The target is a DUF4326 domain-containing protein from Streptomyces: MTVVCLKGRRDDPEIKDVVYVGRPMYQGGWHLAGHLLANPFKVGKHGTAEDVVAKYRVWLDQHRDLVARELPRLKGQRLGCWCPEGEPCHARVLAELADAAEVTP

The starting binder is a 113-residue nanobody: QVQLVESGGGLVQPGRSLRLSCAASGYISHKYEMAWYRQAPGKQRELVASINSYVVTYYADSVKGRFTISRDNGKNTVYLQMNSLKPEDTAVYYCNVEDLGYWGQGTQVTVSS

The site consists mainly of target loops, and numbering runs sequentially along each chain. Target Lys42 and Lys45 form salt bridges with binder Glu33, and Lys45 forms another with Glu98. The binder's CDR2 lies against target His35, Ala38, Pro40, Phe41, Lys45 and His46, while Tyr32 in CDR1 rests on target Tyr26. All structures and binding effects described here are computed, not measured. Each variant carries substitutions in the binder and is compared with the baseline, the best design up to that point.

Tyr54Asn in CDR2 is predicted to destabilize the complex severely. The tyrosine hydrogen-bonds to the backbone of target His35 and packs against Ala38 and Pro40, whereas the variant has no reliable pose. Asparagine probably lacks the reach and surface to do both jobs.

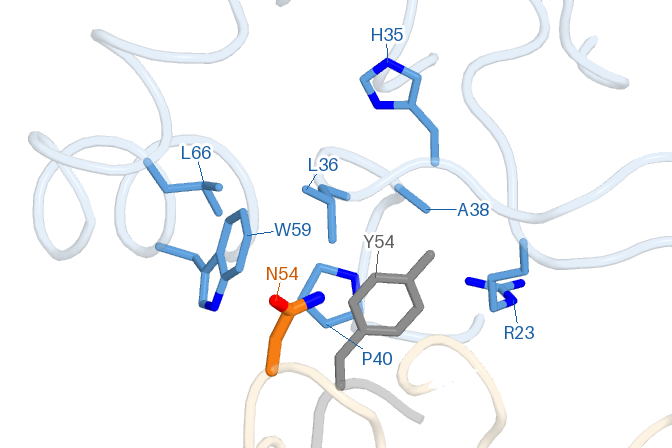
Tyr54Asn near target His35, Ala38 and Pro40, with the old side chain gray, the new one orange and target residues blue. Dashes in these pictures mark polar contacts in a single prediction; the discussion ignores those that don't recur across predictions.

With Asn52Met, also in CDR2, the modelled interaction gets weaker and the binding mode becomes uncertain. Asn52 hydrogen-bonds to the backbone of target Pro40, a role that methionine's nonpolar side chain is unlikely to fill.

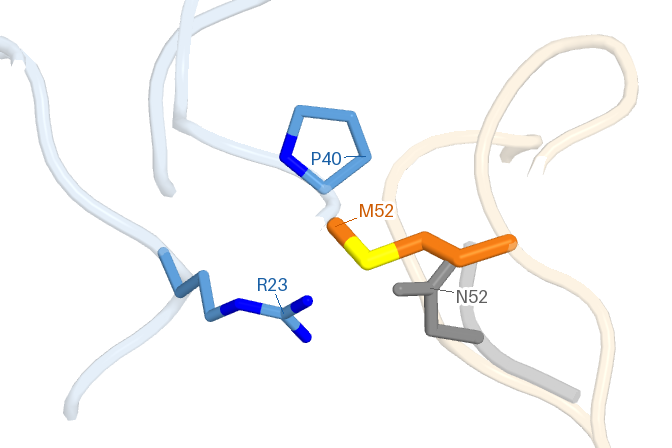
Asn52Met with target Arg23 and Pro40.

The CDR1 pair Lys31Phe and Tyr32Ser is computed to be unfavorable. Lys31 only grazes target Pro24, but Tyr32 covers target Tyr26, and serine offers little surface in its place. The variant cannot be placed with confidence, and either substitution could be responsible.

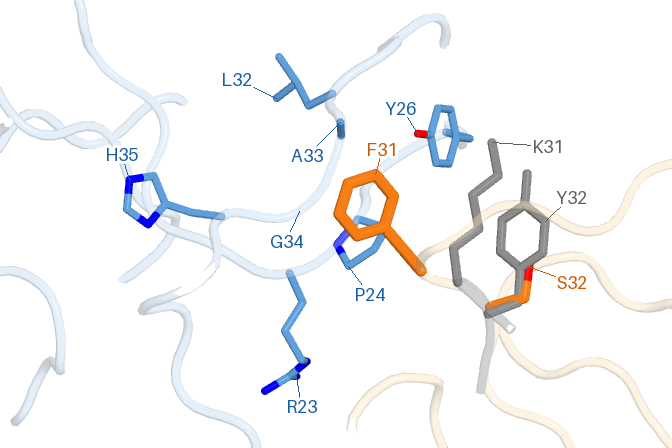
Lys31Phe and Tyr32Ser overlaid on the baseline pose, near target Pro24 and Tyr26.

Tyr58Arg in CDR2 is predicted to be very damaging, leaving no dependable pose. It removes a ring that lies against target Lys45 and introduces a positive charge that may repel that lysine.

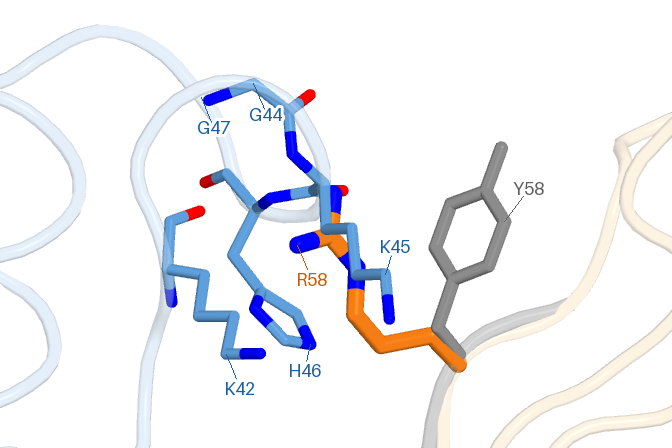
Tyr58Arg overlaid on the baseline pose, near target Lys45 and His46.

Combining Tyr32Met with Val56Met makes the modelled interaction much weaker. Binder Val56 sits against target Pro40, Phe41 and His46, where a long, flexible methionine may fit poorly. The aromatic partner of target Tyr26 also goes, and the uncertain structure does not separate the two effects.

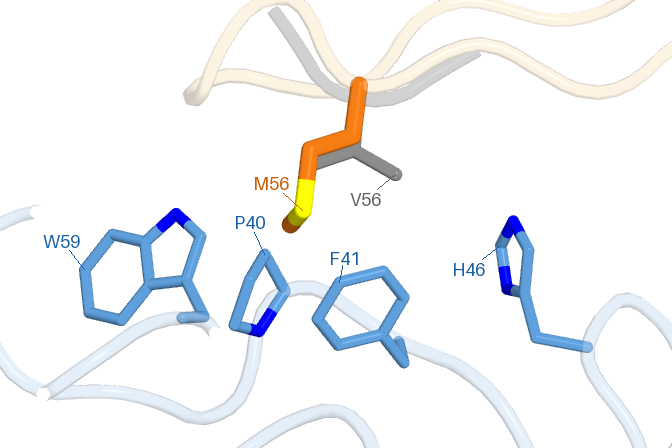
Val56Met overlaid on the baseline pose, with target Pro40, Phe41 and His46.

Ser50Asp in CDR2 together with Asp99Gly in CDR3 is computed to be highly unfavorable, and no clear pose emerges. In the baseline, Ser50 hydrogen-bonds to target Lys45, and Asp99 brushes target Pro24 and Gln27. Aspartate might seem a good match for a lysine, but it could crowd the two binder glutamates already there.

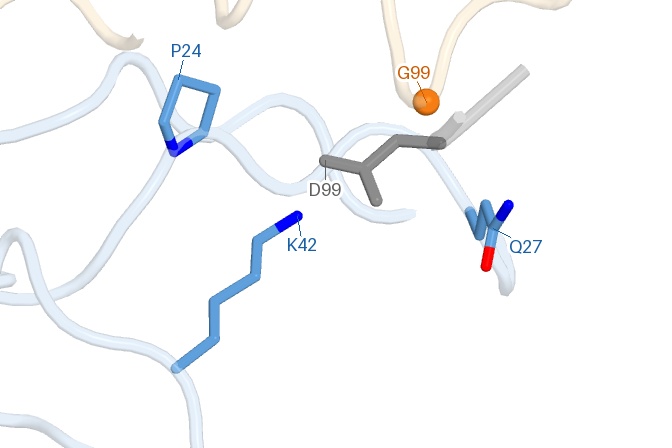
Asp99Gly with target Pro24, Gln27 and Lys42.

A large predicted destabilization follows Tyr32Ile with Ser50Thr. Isoleucine removes the ring facing target Tyr26, while threonine keeps a hydroxyl but adds a methyl group near target Lys45. Either could disturb the fit, and the variant's placement is too doubtful to tell which.

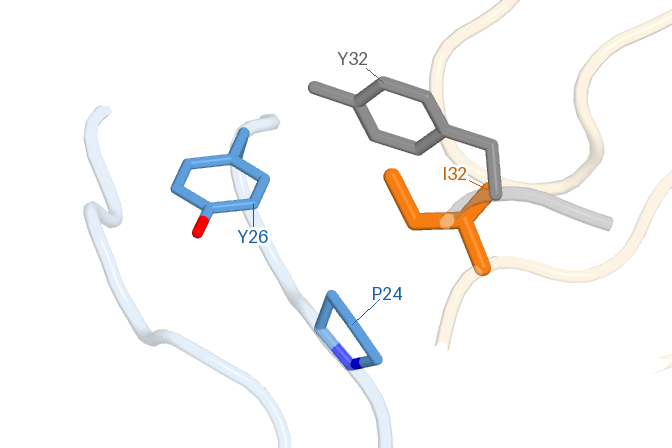
Tyr32Ile with target Pro24 and Tyr26.

Tyr54Trp with Tyr58Val is predicted to be severely damaging. Tryptophan lacks the hydroxyl that probably bonds to the backbone of target His35, and valine offers target Lys45 less surface than a ring does. The variant has no trustworthy binding mode. None of the variants so far is kept.

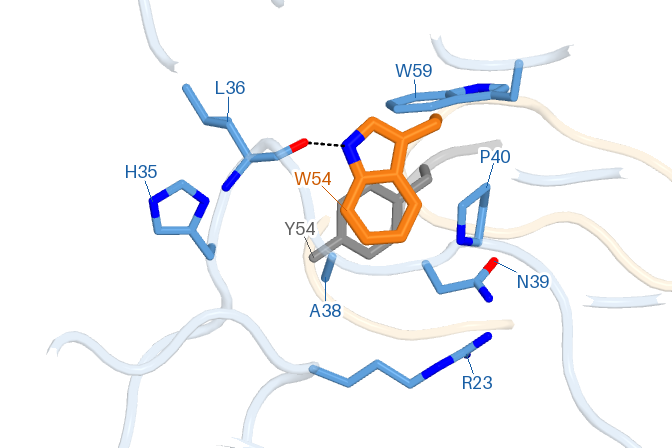
Tyr54Trp with target His35, Leu36, Ala38 and Pro40.

With Lys31Leu, Asp99Glu and Leu100Arg, the modelled interaction gets stronger, and all three enter the baseline. Each position previously made only glancing contact. Leu31 now packs against target Pro24 and Gly34, Glu99 against Pro24, and Arg100 against Tyr26. Binder Tyr54 also moves its hydrogen bond from the backbone of target His35 to that of Leu36. The added packing plausibly explains the gain, though no single substitution can be credited.

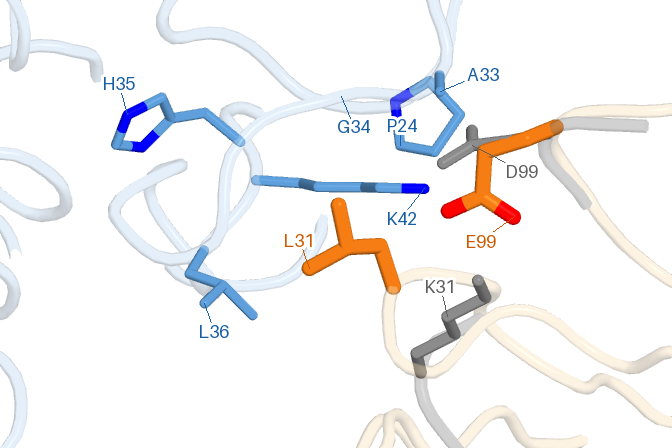
Lys31Leu and Asp99Glu near target Pro24, Gly34 and Lys42, with the old binder overlaid on the new pose.

His30Phe in CDR1 is predicted to stabilize the complex and is carried forward. Histidine scarcely reaches target Leu36, whereas phenylalanine packs against it, suggesting that this spot suits a nonpolar ring. The gain comes despite binder Glu33 losing its packing contact with target Lys42.

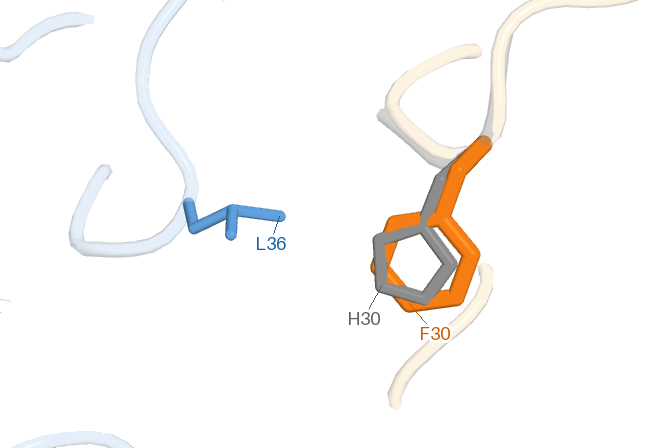
His30Phe beside target Leu36.

Glu33Lys in CDR1 is computed to be strongly unfavorable, with no credible pose. The charge reversal removes the salt bridges to target Lys42 and Lys45 and probably replaces attraction with repulsion.

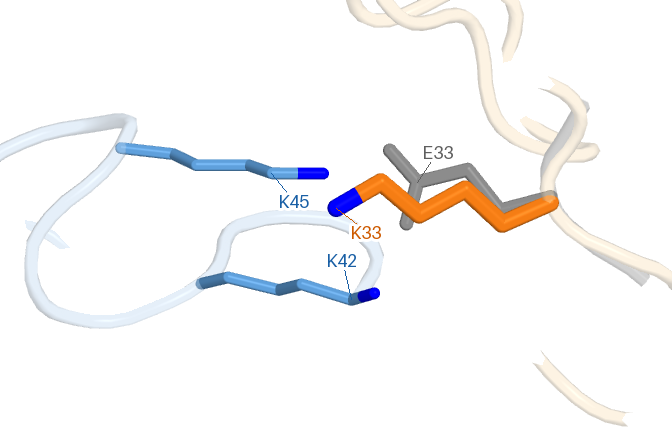
Glu33Lys overlaid on the baseline pose, with target Lys42 and Lys45.

The modelled interaction becomes far weaker with Tyr58Val and Glu99Tyr. The variant gives up the ring on target Lys45, puts a bulky residue where glutamate meets target Pro24, and has no well-defined placement. Tyr58Val is again accompanied by another substitution, so its own cost is unknown.

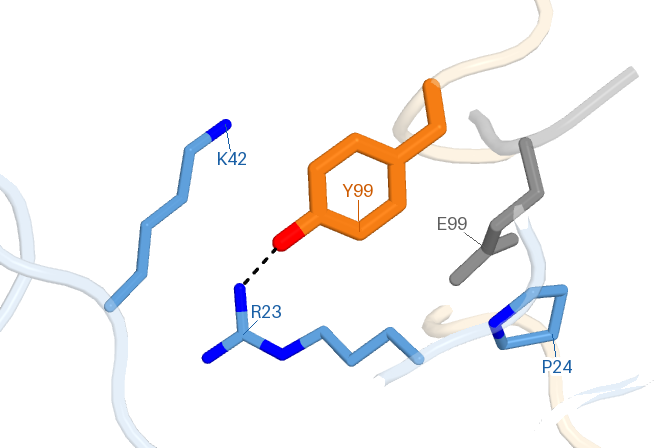
Glu99Tyr with target Arg23, Pro24 and Lys42.

Leu31Gly, Thr57Ile and Tyr58Asn together are predicted to destabilize the complex greatly, and the pose is unresolved. Glycine removes a side chain that in this baseline touches target Pro24, Gly34, His35 and Leu36, and asparagine removes the ring on target Lys45. Binder Thr57 bonds to target His46 through its backbone, which isoleucine could in principle still do.

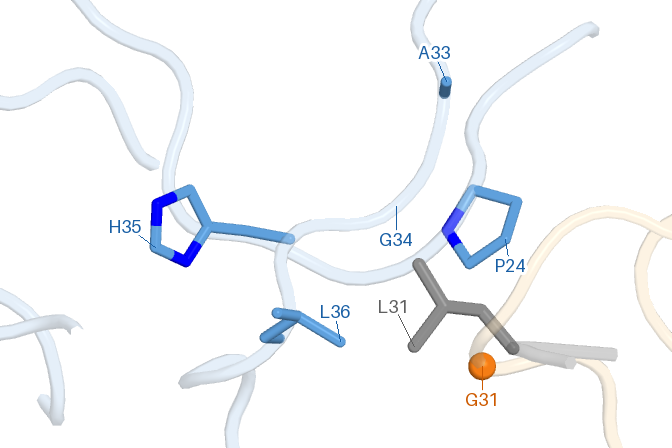
Leu31Gly with target Pro24, Gly34, His35 and Leu36.

The combination of Val55Gly, Val56Ile and Glu99Asp is computed to be very unfavorable. Binder position 55 has no persistent target contact before or after, and Ile56 meets the same three target residues as valine. Asp99 exchanges packing on target Pro24 for a salt bridge with Lys42. These contacts do not explain so large a loss.

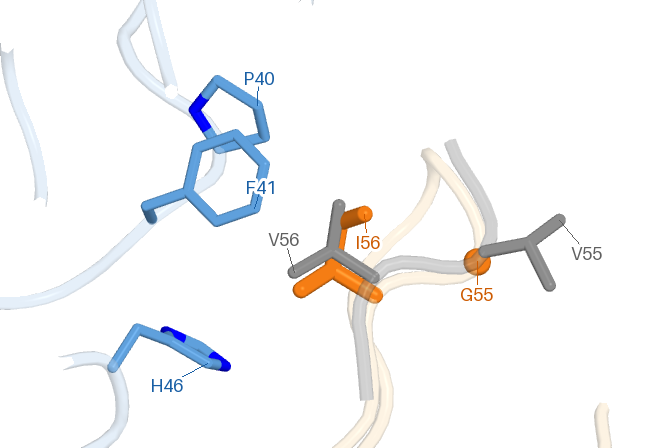
Val56Ile and Val55Gly near target Pro40, Phe41 and His46.

Ser53Gly with Val56Ile is predicted to be advantageous, and both join the baseline. Binder position 53 makes no lasting target contact, Ile56 again packs on target Pro40, Phe41 and His46, and binder Glu33 regains its packing on target Lys42. Isoleucine may fill the space better, or glycine may relax the CDR2 turn. The result suggests that the preceding loss involves Val55Gly or Glu99Asp rather than isoleucine alone.

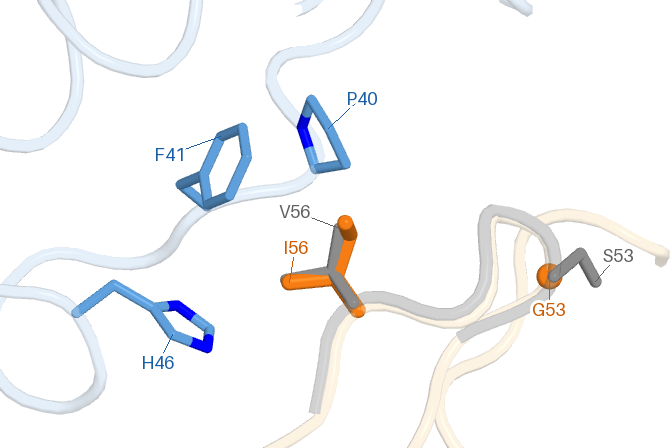
Val56Ile and Ser53Gly near target Pro40, Phe41 and His46.

Phe30Asn, Tyr32Ile and Ile56Ser make the modelled interaction much weaker, and no convincing pose remains. Phe30 covers target Leu36, Tyr32 now rests on Pro24, and Ile56 lies against Pro40, Phe41 and His46. Shrinking all three side chains probably removes too much nonpolar surface.

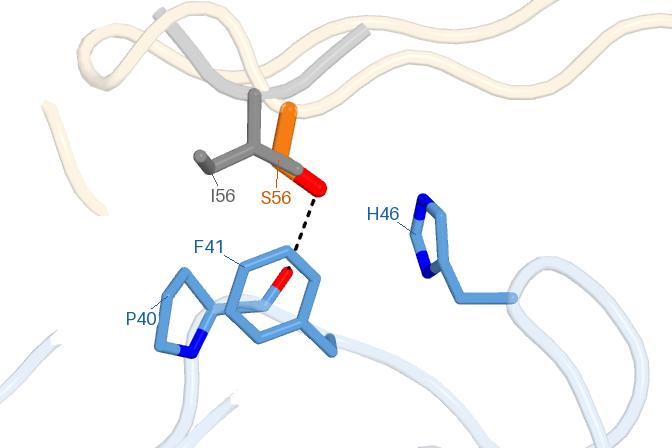
Ile56Ser with target Pro40, Phe41 and His46.

Leu31Ile with Glu99Asp and Arg100Leu is predicted to be highly damaging. Asp99 preserves the glutamate's packing on target Pro24 and its salt bridge to Arg23, present in this baseline, and Leu100 still meets target Tyr26. Ile31, however, keeps only Pro24 and loses Gly34, His35 and Leu36. Branching closer to the backbone may shorten its reach, although this substitution is not tested alone.

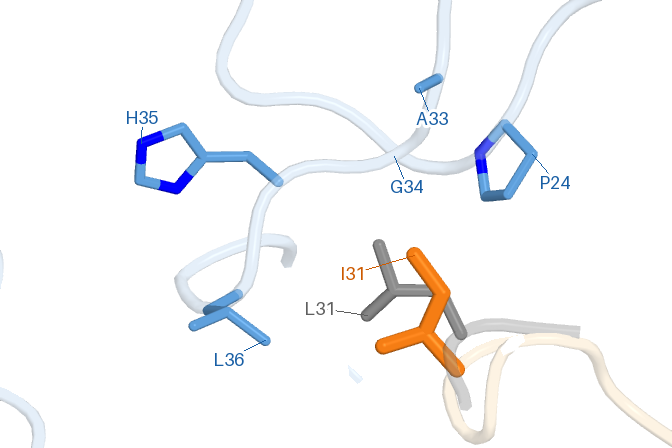
Leu31Ile with target Pro24, Gly34, His35 and Leu36.

Phe30Ser with Glu98Ile is computed to be markedly unfavorable. Ser30 leaves target Leu36, and Ile98 in CDR3 only skims Gln27 and Lys45 where glutamate formed a salt bridge to Lys45. Binder Leu31 also loses target Leu36, and Glu33 loses Lys42. New contacts from binder Tyr32 to target Tyr26, and from Tyr54 to His35 and Leu36, apparently do not compensate.

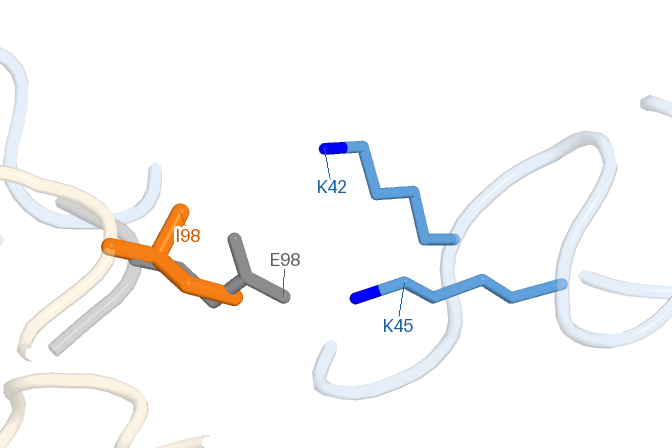
Glu98Ile with target Lys42 and Lys45.

Tyr32Met with Tyr54Arg is predicted to destabilize the complex. Met32 retains target Pro24 and adds Tyr26. Arg54 keeps the tyrosine's hydrogen bond to the backbone of target Leu36 and its packing on Pro40 and Trp59, but loses Leu66. A flexible, charged side chain may suit this nonpolar patch less well than a ring, though Met32 could also contribute.

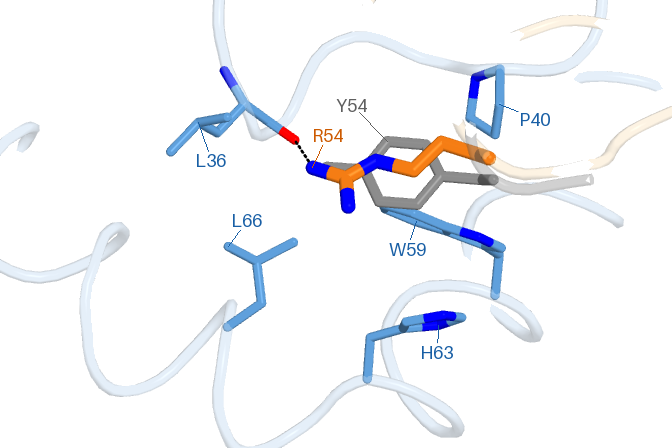
Tyr54Arg with target Leu36, Pro40, Trp59 and Leu66.

The best design overall carries His30Phe, Lys31Leu, Ser53Gly, Val56Ile, Asp99Glu and Leu100Arg. Its interface is modelled with confidence, and its predicted interaction is much stronger than that of the starting nanobody.

Its sequence is: QVQLVESGGGLVQPGRSLRLSCAASGYISFLYEMAWYRQAPGKQRELVASINGYVITYYADSVKGRFTISRDNGKNTVYLQMNSLKPEDTAVYYCNVEERGYWGQGTQVTVSS

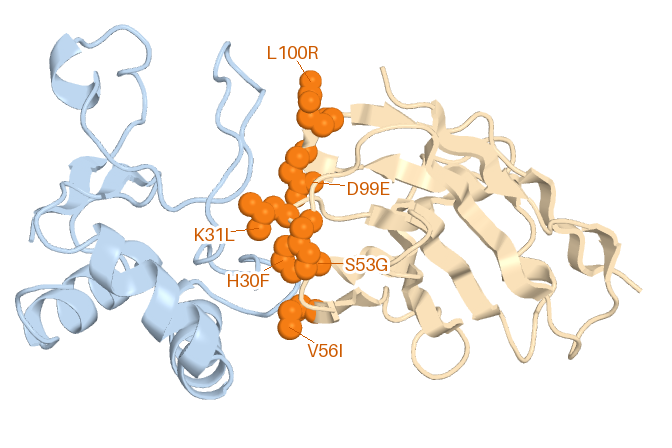
The final complex, with the target pale blue, the binder pale orange and side chains that differ from the start as orange spheres.

The predictions favor a binder that meets this target's basic residues with acids and covers its nonpolar patches closely. Binder Glu33 pairs with target Arg23, Lys42 and Lys45, Glu98 with Lys45, and Glu99 with Arg23, while Ser50 and Tyr58 give Lys45 a hydrogen bond and a ring. In CDR2, the favored arrangement has Asn52 bonding to the target backbone, Ile56 against target Pro40, Phe41 and His46, and Tyr54 combining a backbone hydrogen bond with packing on Pro40, Trp59 and Leu66. Binder Phe30, Leu31 and Tyr32 cover the target surface spanning Leu36 and Pro24, and Arg100 rests on target Tyr26.

Single substitutions give the clearest guidance: the predictions favor phenylalanine over histidine at binder position 30, and disfavor positive charge at 33 or 58, asparagine at 54 and methionine at 52. Combined substitutions suggest, less certainly, that a design should avoid small side chains at 30, 31 and 56, isoleucine at 31, and loss of the ring at 32 or the acid at 98.